Target, inorganic diphosphatase: MKNEIFPVVIETPKGSTEKYDFDKKAGYYKLSKILPAGMIFPYDFGFIPRTKGQDGDPLDMIVISEFKSFPGCMMDCRLLGAIKAEQGRSGDKLIRNDRYLSIPVYSRNFRKLNAIEEISKSMITELEDFFINYNKAEGKIFKILGTLDRNSAIKQIKFK

Starting nanobody, numbered sequentially along the chain: EVQLVESGGGLVQAGGSLRLSCAASGFEPSNMFMDWYRQAPGKQRVVVASILSIFFARYSNSVKGRFTISRDNAKNTVYLQMNSLKPEDTAVYYCAAIHYLRSMSGPDYWGQGTQVTVSS

The two are predicted to dock like this:
């Protein structure tokens, strides 16, 4: 069994200007948010099911791939590491809210990418800037604390 | 309608093995995470093993290395292979199903349970 592979449920596909939440009564996804004008998600964004972060929500995962998915798509992804961050409103205590990075196990174009350190600095900076600006538009601070390698990130992932 | 039916429980001597089965129906296997829980006399029900995908299974510390969860999607059946059994493993064992989109909820469905008794 490979300890670096985690299930991921996508909520916001690459290129999306909107987010969906699953409505369990209706049995389908419903629109929950529209991003500020001019913003799109640069990659598939979702969560690791059955985890709980300090904000009470499941841990967030960015999936780097040659394709885009759809809301509710479940895939197995190989973890690369994480961007360490804190989040909260101005004036409030910030809480840890890291962004884990992975690739789908079936990716052909990224199959040789094995570590967060192999991702270009410009791509990491673009991801960090996206979340900083996205949160700022919602009146929130997203403070970058650095990165975690795969093994450190694995130790942080606690299943509920 | 979703149904989960456990079988394979019984009485076994310490050091022995049992294989539990959970026959499931009423859902597509890919939509559900599957768990085994157990409840010892006078204790709360706790998870002992979970299978989230063909790549990902997790175990409680008390059973890690001794128990193995597996799944046969063609038969819609989940198994718990229990080796090196100890008297502390005595409990009612429950199969449970959780829809993969509901990460913060407890299980959506439960089986009736099957008794496992490990004698010294």
């Amino acid at each position: 069994m490979k300890n670096e592979i985690f299930p991921v449920v996508i909520e916001t596909p690459k290129g999306s200007t909107e987010k969906y939440d699953f409505d369990k009564k209706a049995g389908y996804y419903k629109l929950s948010k529209i991003l500020p004008a001019g913003m799109i998600f640069p990659y598939d964004f979702g969560f690791i099911p059955r985890t709980k972060g300090q904000d009470g929500d499941p841990l967030d995962m960015i999936v780097i791939s040659e394709f885009k998915s759809f809301p509710g798509c479940m895939m197995d992804c190989r973890l690369l590491g994480a961007i360490k961050a804190e989040q909260g409103r101005s004036g409030d205590k910030l809480i840890r809210n890291d962004r884990y990075l992975s690739i789908p196990v079936y990716s052909r174009n990224f199959r040789k990418l094995n570590a967060i350190e192999e991702i270009s600095k410009s791509m990491i900076t673009e991801l960090e800037d996206f979340f900083i600006n996205y949160n700022k538009a919602e009146g929130k601070i997203f403070k970058i604390l650095g990165t975690l390698d795969r093994n450190s990130a694995i130790k942080q992932i606690k299943f509920k | 309608e979703v149904q989960l039916v456990e079988s394979g429980g019984g009485l076994v001597q310490a050091g022995g093995s049992l294989r539990l089965s959970c026959a499931a129906s009423g859902f597509e296997p890919s939509n559900m995470f599957m768990d085994w829980y157990r409840q010892a006399p006078g204790k709360q029900r706790v998870v002992v093993a979970s299978i989230l995908s063909i790549f990902f299974a997790r175990y409680s510390n008390s059973v890690k290395g001794r128990f193995t969860i597996s799944r046969d999607n063609a038969k819609n059946t989940v198994y718990l292979q229990m080796n090196s059994l100890k008297p502390e493993d005595t409990a009612v064992y429950y199969c449970a199903a959780i829809h993969y989109l509901r990460s913060m909820s407890g299980p959506d469905y439960w089986g009736q349970g099957t008794q496992v008794t490990v004698s010294s």

All structures and binding effects described here were computed rather than measured.

## Mutant 1: I98E

Binder I98, in CDR3, only grazed target R50. The predicted affinity of the I98E variant came out ahead of the starting design's. E98 formed a salt bridge with R50, and this charge pairing probably contributed to the gain. Binder S50 also gained a hydrogen bond to R50, and binder R102 a salt bridge with target E11, although some other CDR3 contacts were lost. The mutant became the working design.

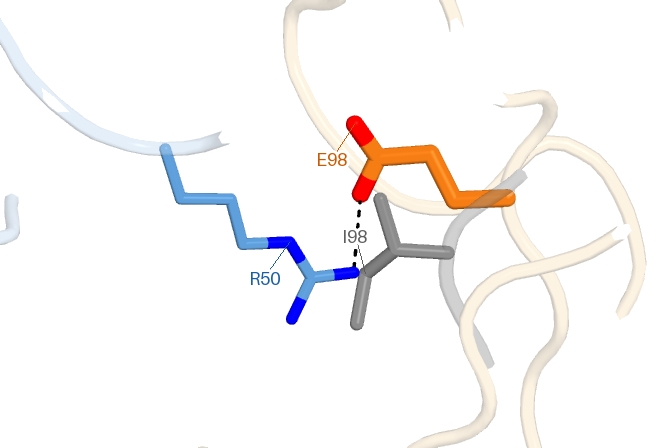
I98E beside target R50, with the old side chain in gray, the new one in orange and the target in blue. Here and below, any dashes link polar atoms that lie close in one sampled model; only those that persist from model to model count as bonds in the text.

## Mutant 2: F56I

In CDR2, binder F56 rested against target F6, P7 and F159. F56I was predicted to be unfavorable for binding and was not kept. Isoleucine contacted target I5 and F6 but no longer P7 or F159, and binder S50 lost its hydrogen bond to target R50. The smaller, branched side chain probably could not span the nonpolar patch that the ring had covered.

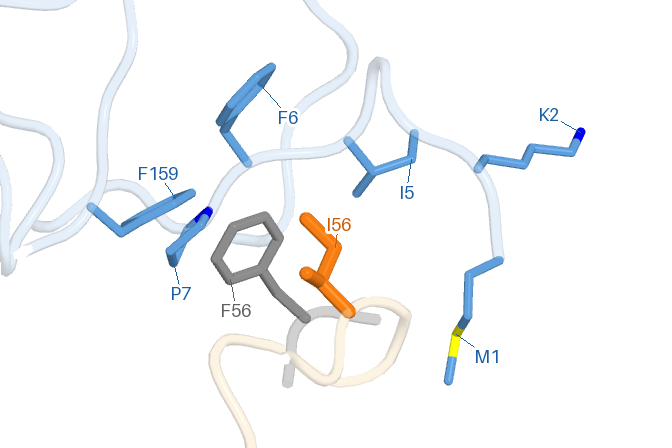
F56I with nearby target residues, including I5, F6, P7 and F159.

## Mutant 3: M32Y

Binder M32, in CDR1, had no persistent contact with the target. Our calculations indicated that M32Y favored complex formation, and it was added to the working design. Tyrosine made no lasting contact either, but the binder shifted: its Y100 regained a hydrogen bond to the backbone of target G72, its L101 settled against target Y29 and G72, and its R102 left target E11 and F47. The benefit was presumably indirect, perhaps arising from loop positioning.

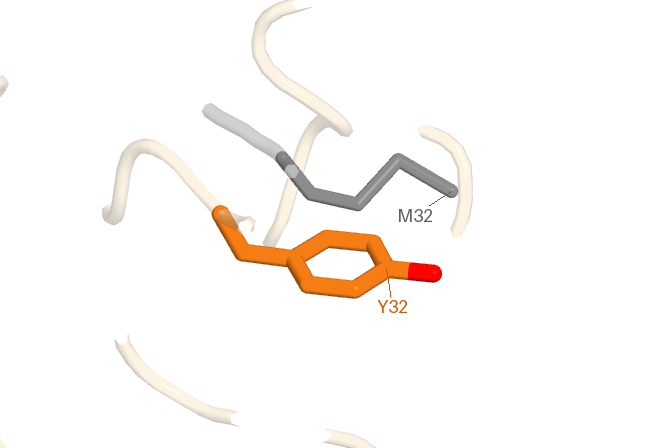
M32Y, with no target residue near enough to be drawn.

## Mutant 4: I54V

Binder I54, in CDR2, lay at the edge of contact with target M1. The computed effect of I54V on binding was neutral. The shorter valine had no regular partner on the target, suggesting that the glancing contact had contributed little. The working design kept I54.

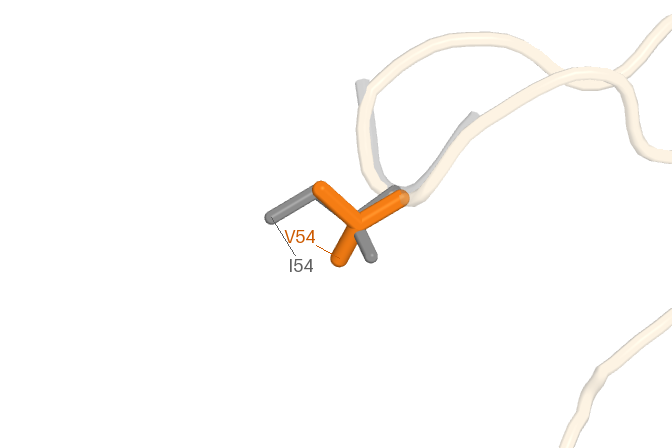
I54V, with no target residue close enough to show.

## Mutant 5: F33D

The ring of binder F33, in CDR1, lay against target P49 and R50. The F33D variant's modelled affinity appeared far lower than that of the working design, and it was discarded. The binder could not be placed reliably, so no new contacts could be assigned. A short, charged aspartate would probably replace little of the packing that a ring offers to proline and to the arginine side chain.

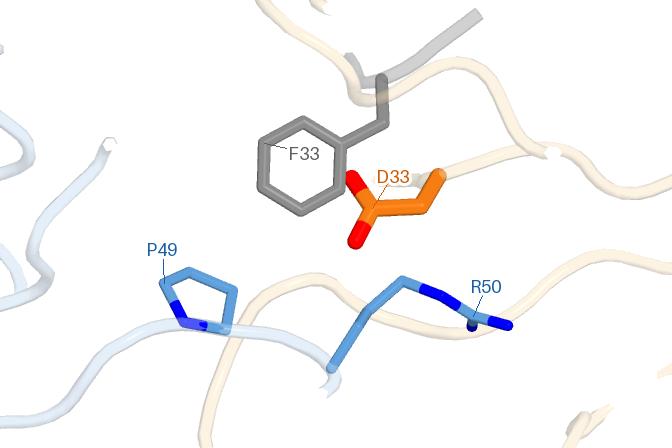
F33D with target P49 and R50.

## Mutant 6: F55Q

Binder F55, in CDR2, covered target I5, D76 and V105. Set against the working design, the F55Q variant came out behind in predicted affinity. Glutamine only brushed the same residues, likely because a flexible, polar amide fitted this partly nonpolar surface less well than a broad ring. F55 was retained.

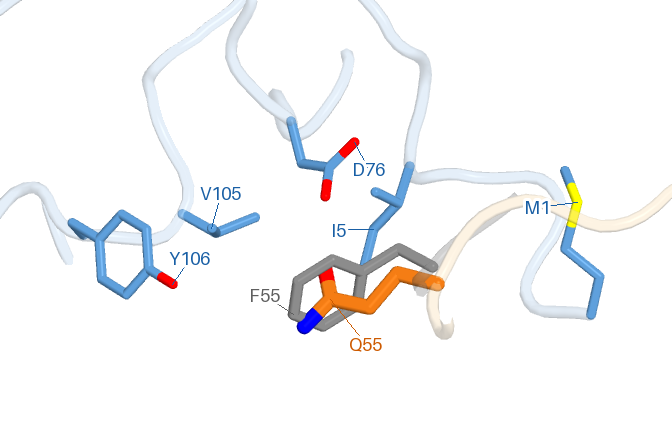
F55Q with neighboring target residues, including I5, D76 and V105.

## Mutant 7: P29F/M104G

Binder P29, in CDR1, made no sustained target contact, whereas M104, in CDR3, leaned on target K24 and K160. P29F/M104G was computed to be favorable for binding, and both substitutions entered the working design. Neither new residue engaged the target consistently, but binder S103 gained a hydrogen bond to the backbone of target R50. Glycine may have let CDR3 adjust, or phenylalanine may have reshaped CDR1; their contributions were not separated.

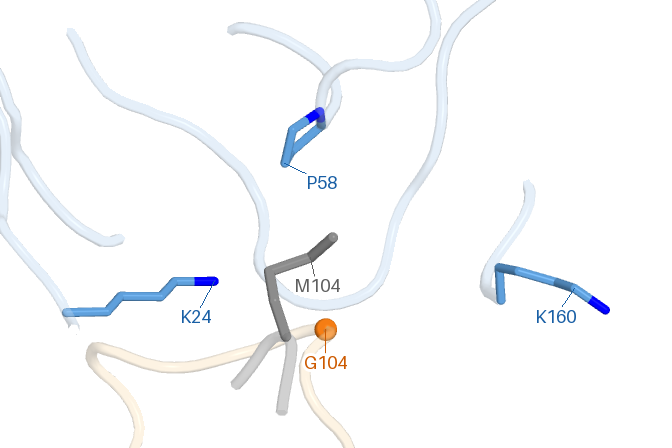
M104G with target K24, P58 and K160.

## Mutant 8: D35Y

Binder D35, in CDR1, formed a salt bridge with target R50. Our calculations indicated that D35Y strongly disfavored complex formation, so D35 stayed. Tyrosine made only marginal contact with R50, which also lost its hydrogen bond to binder S50 and its packing against binder L52. The bulky, neutral ring probably both removed a charge pair and disturbed the arginine's surroundings.

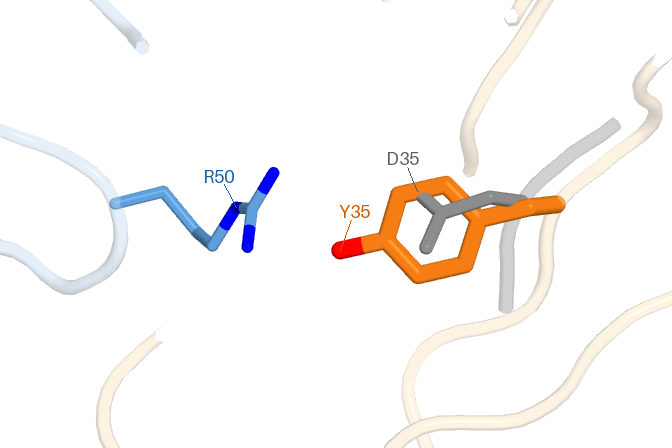
D35Y with target R50.

## Mutant 9: R58K/Y100F

Binder R58, in CDR2, contacted target F159, while binder Y100, in CDR3, sat against target V9 and M74 and hydrogen-bonded to the G72 backbone. The predicted effect of R58K/Y100F on binding was negative, and neither substitution was kept. Both new residues preserved their packing partners, but F100 lacked the hydroxyl for the hydrogen bond, and binder F33 lost contact with M74. The missing bond was a plausible cause, although a cost from R58K could not be excluded.

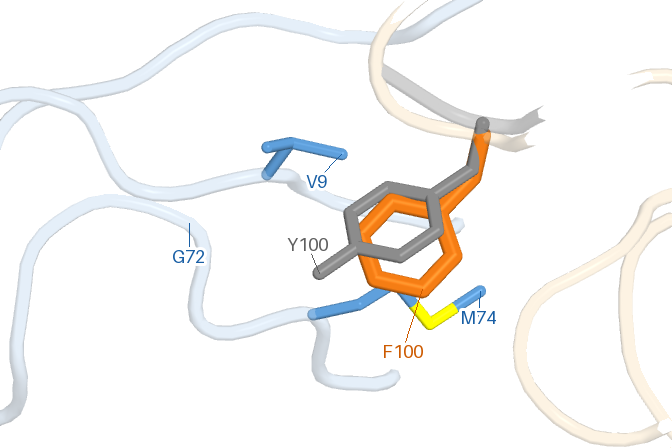
Y100F with target V9, G72 and M74.

## Mutant 10: L52A/L101P

Binder L52, in CDR2, touched target P7 and R50, and binder L101, in CDR3, touched target F22, Y29 and G72. The L52A/L101P variant's computed affinity seemed far lower than that of the working design, and both leucines were retained. In the shifted complex, A52 reached only P7, and P101 merely skimmed target F47. Binder H99 gained contact with F22, but binder S103 lost its hydrogen bond to the R50 backbone. Reduced hydrophobic packing at either site, or proline's constraint on the loop, could have been responsible.

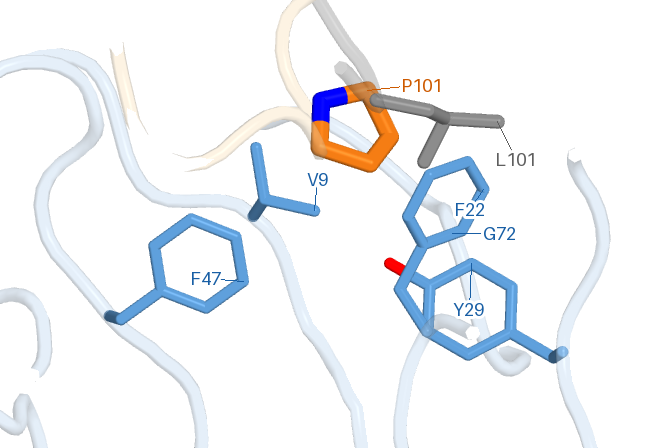
L101P with target V9, F22, Y29, F47 and G72.

## Mutant 11: Y100I

Binder Y100 engaged target V9 and M74 and hydrogen-bonded to the backbone of G72. The predicted affinity of the Y100I variant came out far behind the working design's, and tyrosine was kept. Isoleucine still met V9 and M74 but lost the hydrogen bond, and binder F33, L52 and F56 lost contact with target M74, R50 and F6, respectively. Since the mutant containing Y100F also lacked that bond yet suffered less, the aromatic ring itself probably mattered.

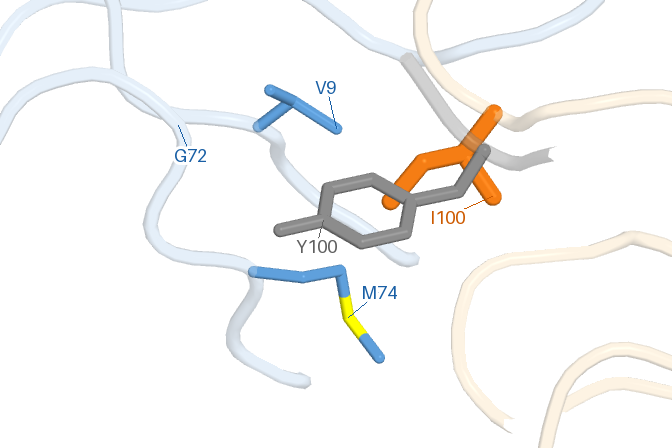
Y100I with target V9, G72 and M74.

## Mutant 12: S103N

In CDR3, binder S103 abutted target P49 and hydrogen-bonded to the backbone of target R50. S103N was modelled as neutral for binding and was not carried forward. Asparagine maintained the hydrogen bond while exchanging P49 for target F47, so either small polar side chain apparently sufficed.

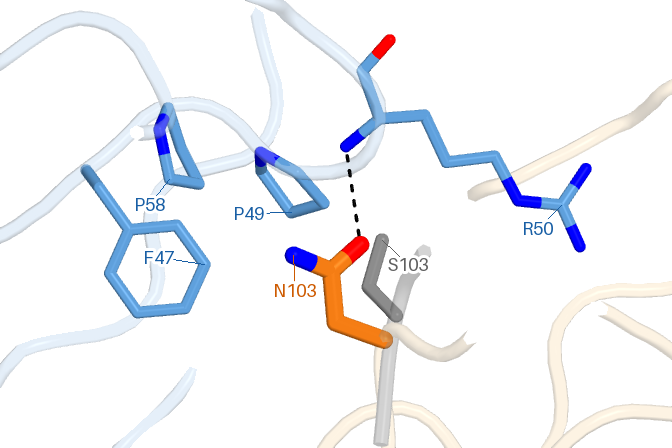
S103N with target F47, P49, R50 and P58.

## Mutant 13: R102K

Binder R102, in CDR3, made only faint contact with target F22 and K24. Our calculations indicated that R102K was neutral toward complex formation. K102 formed a backbone hydrogen bond with K24, and binder S103 gained contact with target F47, but these additions brought no evident benefit. The position seemed to tolerate either basic residue, and R102 remained.

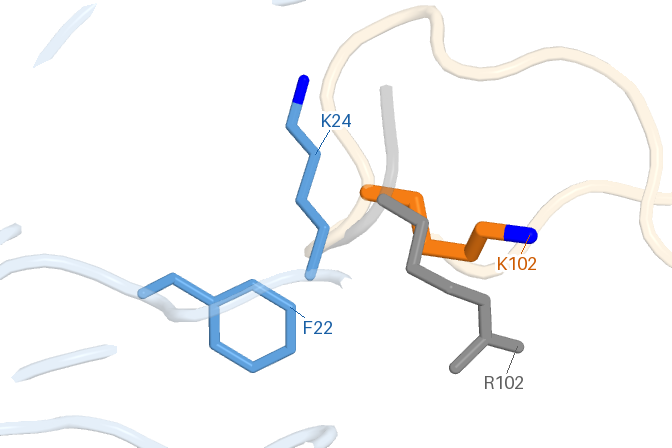
R102K with target F22 and K24.

## Mutant 14: S50W/F55R

In CDR2, binder S50 hydrogen-bonded to target R50, and binder F55 lay over target I5 and D76. The computed effect of S50W/F55R on binding was strongly negative, and the pair was discarded. W50 pressed against target R50 and F159 and hydrogen-bonded to the K160 backbone, while R55 formed a salt bridge with D76. However, binder S53 lost its hydrogen bond to D76, and binder F33 and L52 parted from target M74 and R50, respectively. The new interactions apparently displaced more useful ones, though neither substitution could be blamed alone.

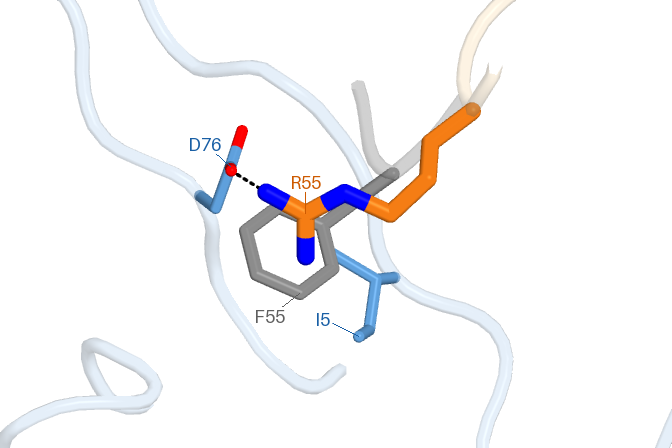
F55R with target I5 and D76.

## Mutant 15: L52D

Binder L52 nestled against target P7 and R50. Compared with that of the working design, the L52D variant's predicted affinity appeared far lower, and L52 was kept. No reliable arrangement of the complex emerged. Despite the nearby arginine, aspartate probably suited this position poorly because it removed hydrophobic packing and placed a charge beside P7.

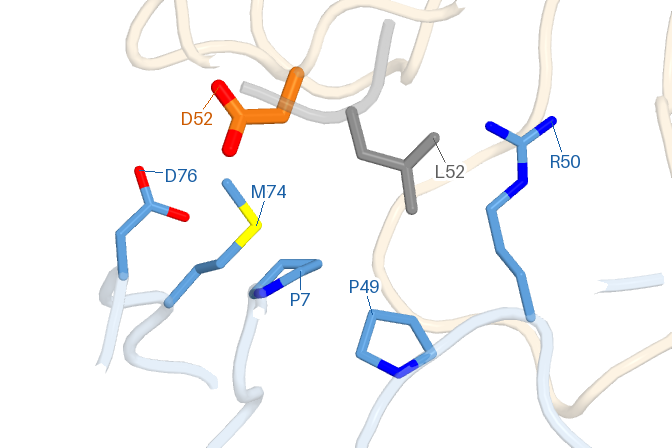
L52D with target P7, P49, R50, M74 and D76.

## Best design and interface preferences

The best design was mutant 7, which carried P29F/M32Y/I98E/M104G relative to the starting nanobody. It was predicted to bind far better than the start, with a confidently modelled interface.

Final sequence: EVQLVESGGGLVQAGGSLRLSCAASGFEFSNYFMDWYRQAPGKQRVVVASILSIFFARYSNSVKGRFTISRDNAKNTVYLQMNSLKPEDTAVYYCAAEHYLRSGSGPDYWGQGTQVTVSS

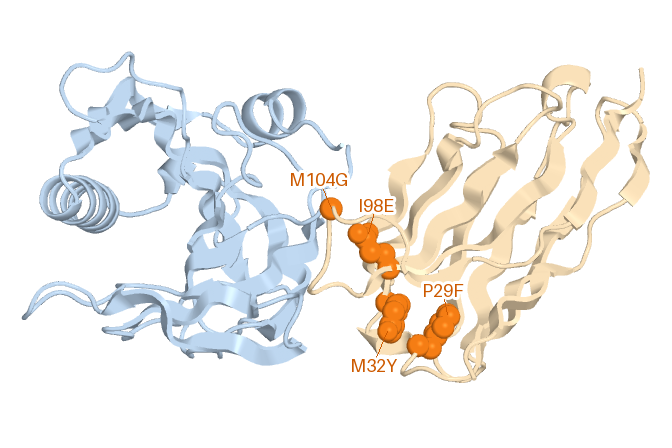
The final complex, with the target in pale blue, the binder in pale orange and side chains that differ from the start as orange spheres.

The predictions favored a binder that surrounded target R50, with acidic D35 and E98 supplying salt bridges, S50 a hydrogen bond, and hydrophobic F33 and L52 packing against it. A small polar residue at binder position 103, serine or asparagine, served to hydrogen-bond to its backbone.

Around this center, the models preferred aromatic binder side chains: F55 against target I5 and D76, F56 against target F6, P7 and F159, and Y100 against target V9 and M74, with its hydroxyl reaching G72. Binder L101 added packing on target F22 and Y29, although it was never varied alone. Binder positions 54 and 102 tolerated conservative changes, and tyrosine was favored at 32 despite lacking a stable contact.

The predictions argued against aspartate at binder positions 33 or 52, a bulky neutral residue in place of D35, and the nonaromatic replacements tried at 55, 56 and 100. They also disfavored combining larger residues at 50 and 55, which made new contacts at the expense of established ones.